# Substitutions in a minibinder against undecaprenyl-phosphate Ara4FN transferase

The target was undecaprenyl-phosphate Ara4FN transferase from Bacteroidota, possibly a single domain of it.

Target sequence: MMQISVIIPLLNERESLNELHRWIAEVMRKNAFSYEIIFIDDGSTDGSWNEIKRIAAEDNQVKGIRFLKNYGKSQALNIGFKKSKR

Starting minibinder sequence: MKKTYIKIYIEIKKESEGKGYRLSYYIAIYDEDGNILEVVRLTKEEVYEFVDENLGEEERERVKKRIEELEEKGKALKFNF

The two are predicted to dock like this:
Amino acid sequence: MMQISVIIPLLNERESLNELHRWIAEVMRKNAFSYEIIFIDDGSTDGSWNEIKRIAAEDNQVKGIRFLKNYGKSQALNIGFKKSKR
Amino acid sequence: MKKTYIKIYIEIKKESEGKGYRLSYYIAIYDEDGNILEVVRLTKEEVYEFVDENLGEEERERVKKRIEELEEKGKALKFNF
Repeated sequence: MMQISVIIPLLNERESLNELHRWIAEVMRKNAFSYEIIFIDDGSTDGSWNEIKRIAAEDNQVKGIRFLKNYGKSQALNIGFKKSKR
Repeated sequence: MKKTYIKIYIEIKKESEGKGYRLSYYIAIYDEDGNILEVVRLTKEEVYEFVDENLGEEERERVKKRIEELEEKGKALKFNF
């Protein structure tokens, strides 16, 4: 079975997080894919991290990574790849 | 003997304005210890070709269907693609 990892780097997307999660999870659950969702908070100040933690507590396919400073897209992707599990 | 494994990644990132999101695709190759050996960015069509060549037509159709559903559902939620 193939595994797909969905990586979502974000900054200040608190209001969108629930819809993003549902969008991806509903699509991925329909067929027996092994999947995960990795939200990467690139230094949000709007409560995005709290929402990510809530979603991860409710869905064990979801992981969150938080930066204390904005490191940019390339660093976020590299860390997401390293945190991805087989 | 050590083996490598391959994972498909879909990056979803918000565009600079509005609620538009862009999908980008990568293949990451790992060793048995979880170290990254290589990361390659692909077009959507290159992902389909990769899956077909390595996992077969049935898996390619499943991946294609999933990506098309992801794009279609994103549009229905008014996330511009």

Every structure and effect on binding described here came from computation, not experiment.

## p.Ile10Tyr and p.Val39Tyr

Predicted affinity with p.Ile10Tyr and p.Val39Tyr fell far below that of the starting design, which remained the parent sequence. Ile10, in the binder's first strand, had made backbone hydrogen bonds to target Ser5 and Ile7 and rested against Ile4. Val39, in the third strand, had touched target Phe81. No reliable complex emerged, so any crowding by either larger ring was conjecture.

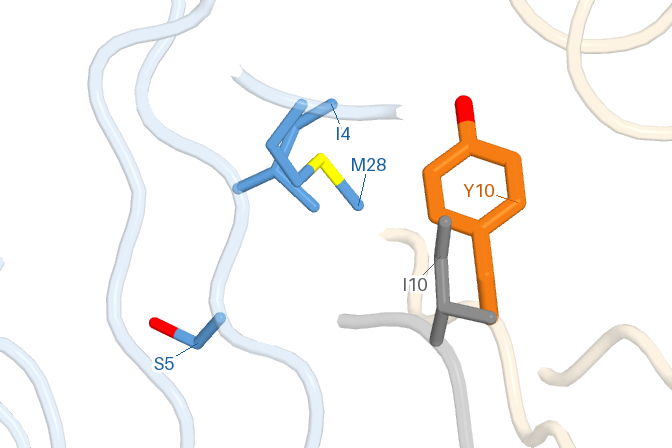
The site of p.Ile10Tyr near target Ile4, Ser5 and Met28, with the old side chain gray, the new one orange and target residues blue. In every panel, a dashed line is a polar contact in that particular model; the text follows the consensus of the predictions, so the two can differ.

## p.Arg62Glu

With p.Arg62Glu, the binder was predicted to hold the target about as tightly as the parent sequence did. This second-helix position lay against target Phe33 with either charge. Elsewhere, a salt bridge formed between binder Glu69 and target Lys30, while that between binder Glu11 and target Lys73 disappeared. The substitution was not kept.

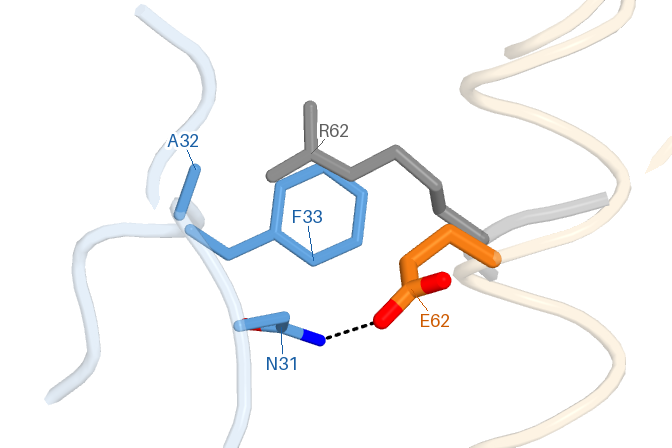
The p.Arg62Glu substitution beside target Asn31, Ala32 and Phe33.

## p.Arg66Met and p.Lys73Arg

Computed affinity following p.Arg66Met and p.Lys73Arg turned out higher. In the second helix, Arg66 had lain against target Val27 and Asn31, whereas methionine reached Ile4, Met28 and Phe33 as well as Asn31. A flexible, uncharged chain plausibly suited that largely hydrophobic patch. Binder Arg73 kept the lysine's packing against target Trp23 and Val27 and its salt bridge to Glu26, without the close approach to positively charged Lys30. Either change could have helped, and both entered the parent sequence.

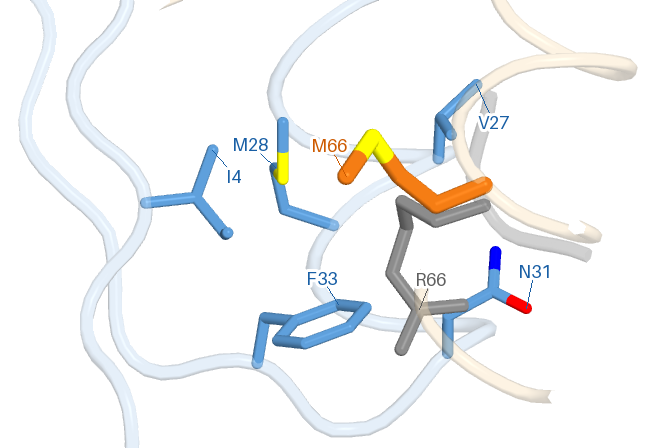
The p.Arg66Met substitution among target Ile4, Val27, Met28, Asn31 and Phe33.

## p.Arg22Lys

The p.Arg22Lys substitution left the modelled binder about as potent as the parent sequence. Arg22, in the second strand, had sat near the like charge of target Lys73, while lysine made no lasting target contact. Removing that apparent repulsion brought no clear benefit, and arginine stayed.

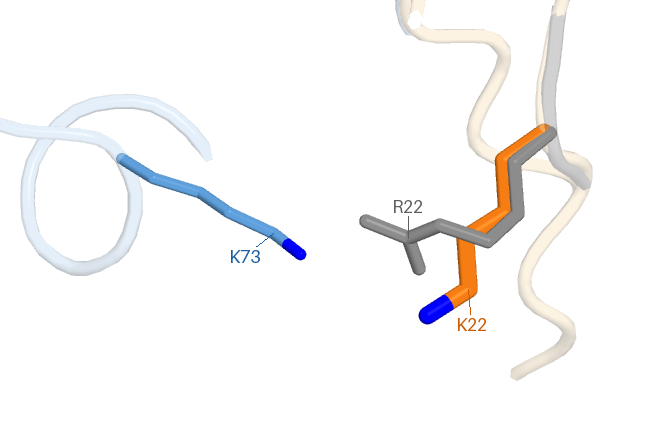
The p.Arg22Lys substitution near target Lys73.

## p.Tyr21Lys

For p.Tyr21Lys, the prediction was a decline from the parent sequence. The second-strand tyrosine had covered target Leu20, and lysine found no stable partner. Binder Phe79 picked up contact with Leu20 but apparently could not compensate. Tyr21 was retained, its ring probably a better match for leucine than a charged chain.

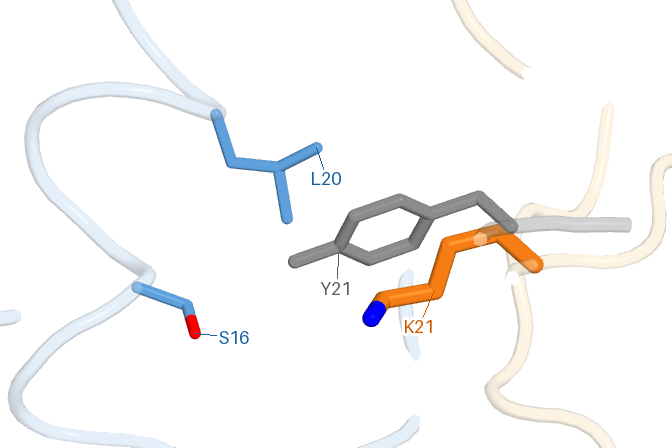
The p.Tyr21Lys substitution near target Ser16 and Leu20.

## p.Arg62Asn

Carrying p.Arg62Asn, the binder was expected to bind much like the parent sequence. Arg62 had by now acquired hydrogen bonds to the backbone of target Asn31 and Ala32. The shorter asparagine lost these but still touched Phe33, suggesting that the bonds contributed little. The candidate was set aside.

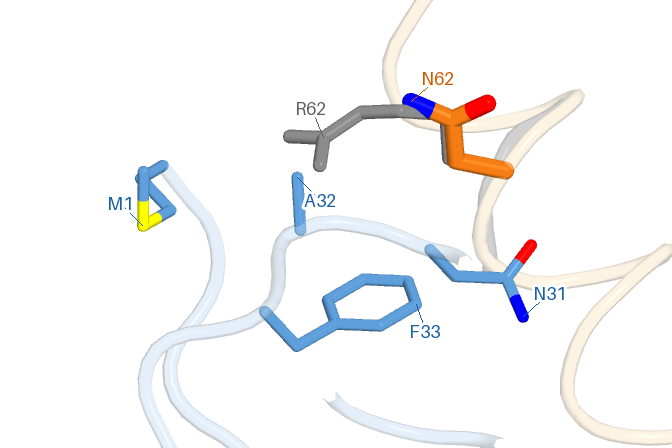
The p.Arg62Asn substitution with target Met1, Asn31, Ala32 and Phe33.

## p.Lys7Leu

Modelled affinity after p.Lys7Leu came out lower. From the first strand, Lys7 had formed a salt bridge with target Glu36 and hydrogen bonds with Ser5 and Ser84. Leucine could provide neither interaction and only grazed target Gln3. This polar patch seemed to need the amino group, and lysine remained.

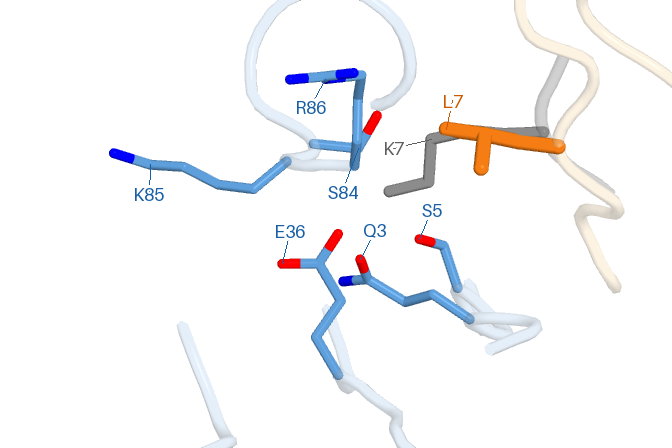
The p.Lys7Leu substitution among target Gln3, Ser5, Glu36 and Ser84.

## p.Glu11Ala, p.Glu59Met, p.Glu69Ile and p.Leu70Lys

Together, p.Glu11Ala, p.Glu59Met, p.Glu69Ile and p.Leu70Lys made the binder far less potent in the prediction, and were discarded. Glu11, in the first strand, had contacted target Pro9, Leu77 and Lys73. In the second helix, Glu59 had merely brushed the target's N terminus, Glu69 had engaged target Val27, Lys30 and Asn31, and Leu70 had nestled against Trp23, Ile24 and Val27. Putting lysine into that hydrophobic cluster was a plausible cause, but the candidate gave no trustworthy complex and no substitution was tested alone.

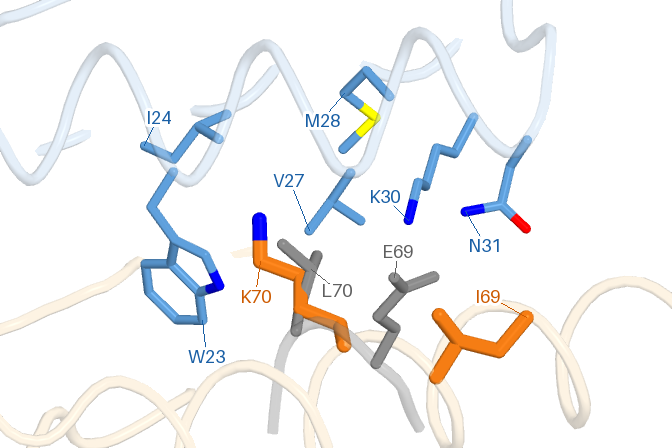
The sites of p.Leu70Lys and p.Glu69Ile beside target Trp23, Ile24, Val27, Lys30 and Asn31.

## p.Glu11Phe, p.Ile12Tyr, p.Tyr26Asp and p.Arg62Trp

The forecast for p.Glu11Phe, p.Ile12Tyr, p.Tyr26Asp and p.Arg62Trp was a steep decline from the parent sequence, which stood. Ile12, in the first strand, had fitted against target Val6, Trp23 and Ile24, where tyrosine may have been too bulky. Tyr26, in the second strand, had met target Phe81, an unlikely partner for aspartate. Large rings also displaced Glu11, near target Pro9, and Arg62, near Phe33. With no dependable binding mode, these effects could not be separated.

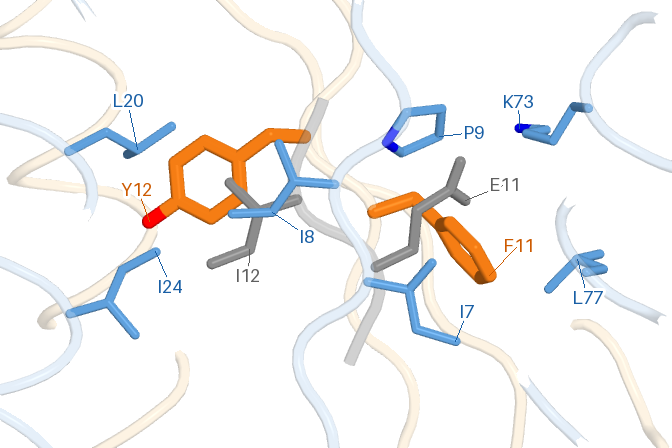
The sites of p.Ile12Tyr and p.Glu11Phe near target Ile7, Pro9, Leu20, Ile24, Lys73 and Leu77.

## p.Glu11Asp, p.Ile12Met and p.Phe81His

With p.Glu11Asp, p.Ile12Met and p.Phe81His, the binder was computed to grip the target more loosely. Asp11 still touched target Leu77 but lost the packing against Pro9 and the salt bridge to Lys73. Met12 preserved the isoleucine's contacts, and the binder's terminal residue 81 had no persistent target contact in either form. Shortening residue 11 was thus the most visible suspect, though unproven. None was kept.

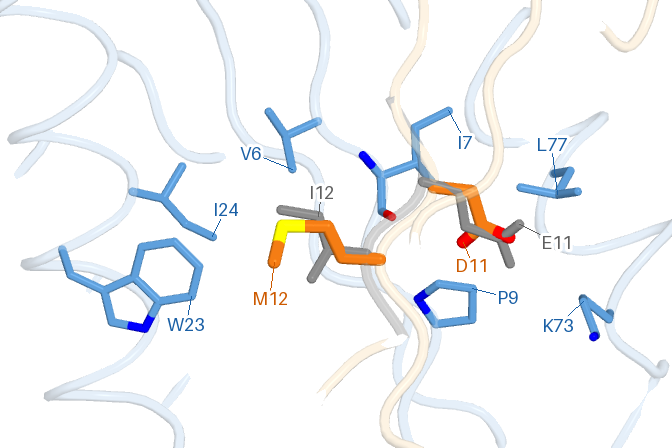
The p.Ile12Met and p.Glu11Asp substitutions with target Val6, Pro9, Trp23, Ile24, Lys73 and Leu77.

## p.Gly74Ala

Predicted affinity following p.Gly74Ala proved higher, and alanine joined the parent sequence. Both residues only skimmed target Trp23, so the contacts did not explain the gain. Alanine favors helices more than glycine does, and may have steadied the binder's second helix.

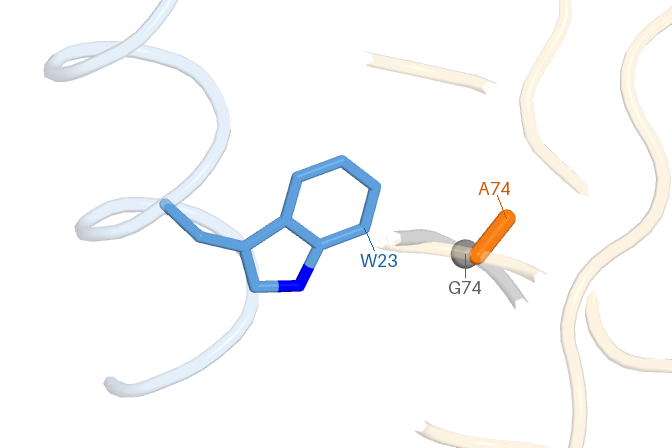
The p.Gly74Ala substitution next to target Trp23.

## p.Ile10Tyr, p.Ile12Leu, p.Tyr30Phe and p.Leu70Ile

Combining p.Ile10Tyr, p.Ile12Leu, p.Tyr30Phe and p.Leu70Ile left predicted potency about level with the parent sequence, and none was adopted. Tyr10 and Leu12 preserved the strand pairing and side-chain contacts. Phe30, in the second strand, exchanged a hydrogen bond to the backbone of target Phe81 for packing against that residue. Ile70 kept target Trp23 but lost Val27. Since Tyr10 could fit here, suspicion for the first candidate shifted toward p.Val39Tyr, although the backgrounds differed.

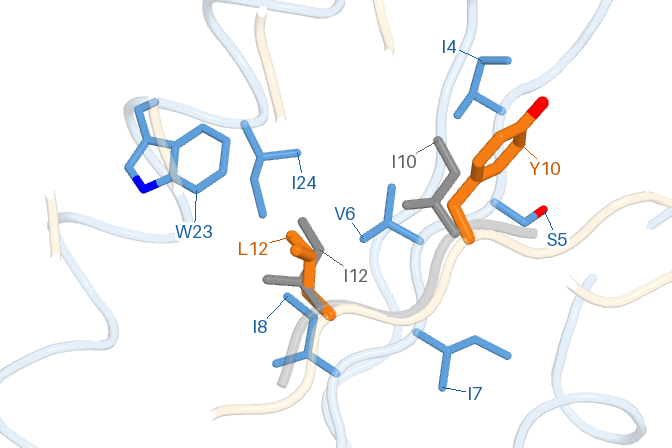
The p.Ile12Leu and p.Ile10Tyr substitutions along target Ile4 to Ile8, near Trp23 and Ile24.

## p.Tyr9Val, p.Arg62Glu and p.Leu77Phe

For p.Tyr9Val, p.Arg62Glu and p.Leu77Phe, the calculation indicated an improvement, and this became the parent sequence. Val9 retained contact with target Ile7 and Phe81 while giving up Ser5 and Ser84. Its neighbor, binder Ile8, gained a backbone hydrogen bond to target Gln3, so the strand-favoring valine may have helped extend the pairing. Phe77, in the second helix, added target Glu19 to the leucine's contact with Trp23. Glu62 still touched target Phe33 and had earlier been neutral alone, making it the least likely contributor.

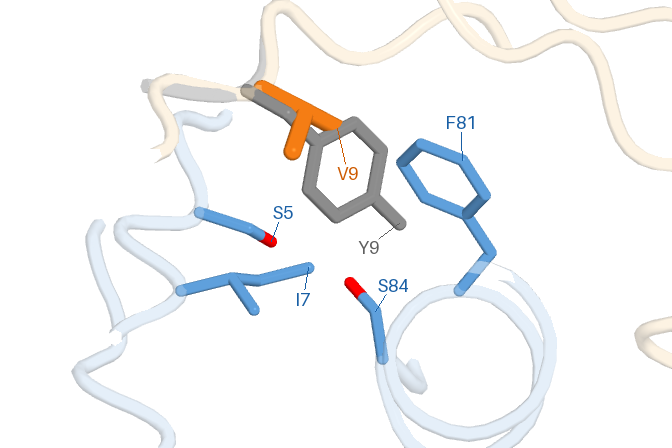
The p.Tyr9Val substitution facing target Ser5, Ile7, Phe81 and Ser84.

## p.Phe77Asn

With p.Phe77Asn, modelled binding was about as tight as that of the parent sequence. Asparagine lost target Glu19 but stayed against Trp23. The ring thus seemed dispensable, hinting that the preceding gain owed more to Val9 or to the combination. Phe77 nevertheless stayed.

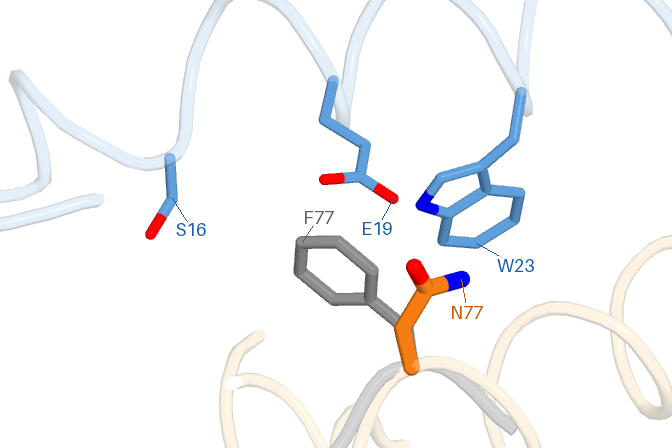
The p.Phe77Asn substitution beside target Ser16, Glu19 and Trp23.

## p.Glu11Asp and p.Phe77Ser

Expected affinity following p.Glu11Asp and p.Phe77Ser was lower, and neither was retained. Asp11 kept target Leu77 and formed a salt bridge to Lys73, but again lost Pro9. Binder Ser77 no longer held target Glu19 or Trp23. Nearby, binder Lys13 and Lys14 lost their packing against target Pro9 and Glu13, respectively. Either substitution could have been responsible, and the new salt bridge did not rescue the pair.

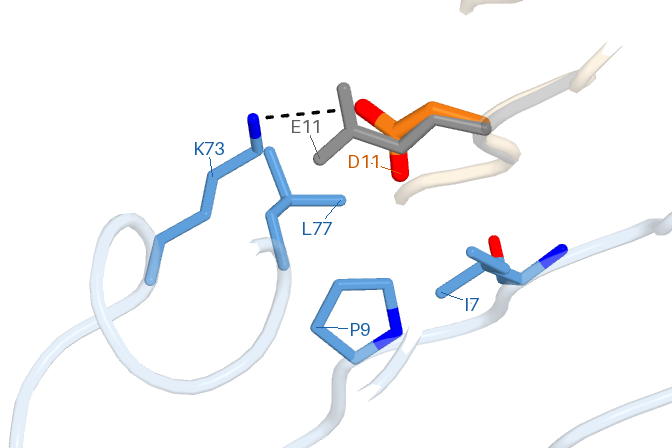
The p.Glu11Asp substitution near target Ile7, Pro9, Lys73 and Leu77.

## p.Ile8Leu, p.Glu11Ile, p.Ala28Glu and p.Leu42Met

The set of p.Ile8Leu, p.Glu11Ile, p.Ala28Glu and p.Leu42Met rendered the binder more potent in the prediction, and all were kept. Leu8 maintained packing against target Met2 and backbone bonds to Gln3 and Ser5. Ile11 lost target Leu77 but offered Pro9 a nonpolar partner. Second-strand Ala28 had only brushed target Phe81, and Glu28 made no sustained contact; loop residue 42 made none before or after.

Binder Ile6 gained packing against target Met2 and a backbone bond to Gln3, while binder Val9 lost target Phe81 and Lys7 lost its bond to Ser84. Longer strand pairing may have outweighed these losses, but no single substitution could be credited.

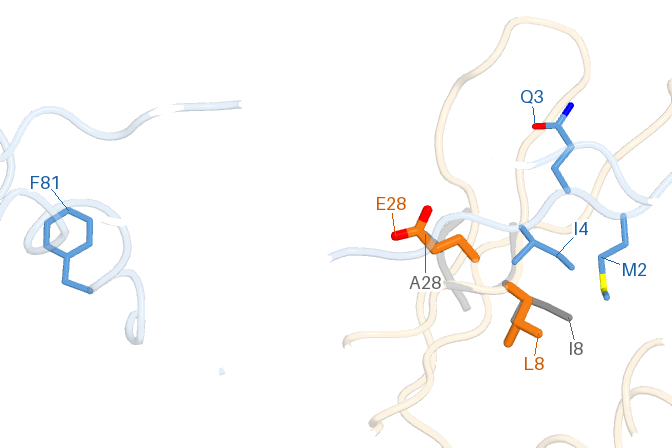
The p.Ile8Leu and p.Ala28Glu substitutions with target Met2, Gln3, Ile4 and Phe81.

## The resulting design

That candidate was the best overall, with a confidently modelled interface and far better predicted binding than the starting design. It carried p.Ile8Leu, p.Tyr9Val, p.Glu11Ile, p.Ala28Glu, p.Leu42Met, p.Arg62Glu, p.Arg66Met, p.Lys73Arg, p.Gly74Ala and p.Leu77Phe.

Final sequence: MKKTYIKLVIIIKKESEGKGYRLSYYIEIYDEDGNILEVVRMTKEEVYEFVDENLGEEEREEVKKMIEELEERAKAFKFNF

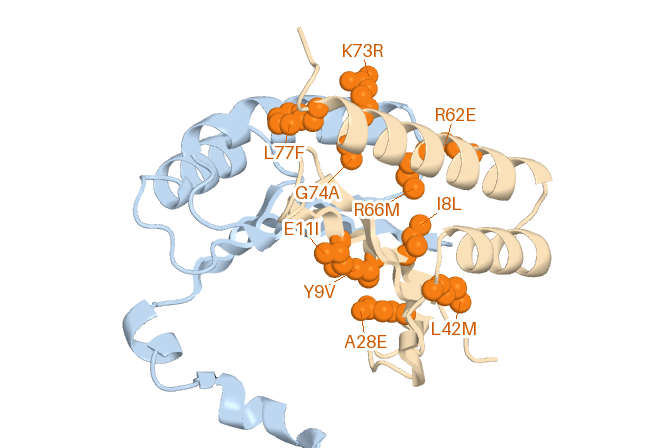
The final complex, with the target pale blue, the binder pale orange and side chains that differ from the start as orange spheres.

## What the predictions favored

The predictions favored a binder strand whose residues 6, 8, 10 and 12 paired through their backbone with target Gln3, Ser5 and Ile7. The best design had aliphatic side chains from 8 through 12, covering target Met2, Val6, Ile7, Pro9 and Ile24. Single substitutions supported keeping Lys7 opposite target Glu36 and Tyr21 over target Leu20.

Alongside, the models favored a helix with hydrophobic residues at 66 and 70 against target Ile4, Trp23, Val27 and Met28, and alanine over glycine at 74. Binder Glu69 and Arg73 supplied complementary charges for target Lys30 and Glu26. Position 62 tolerated several polar residues, and 77 accepted asparagine as well as phenylalanine.

The clearest things to avoid were leucine at 7 and lysine at 21. Aspartate at 11, serine at 77, tyrosine at 12 or 39, and charge at 26 or 70 also appeared in candidates predicted to bind more weakly, but only alongside other substitutions, so they remained suspects.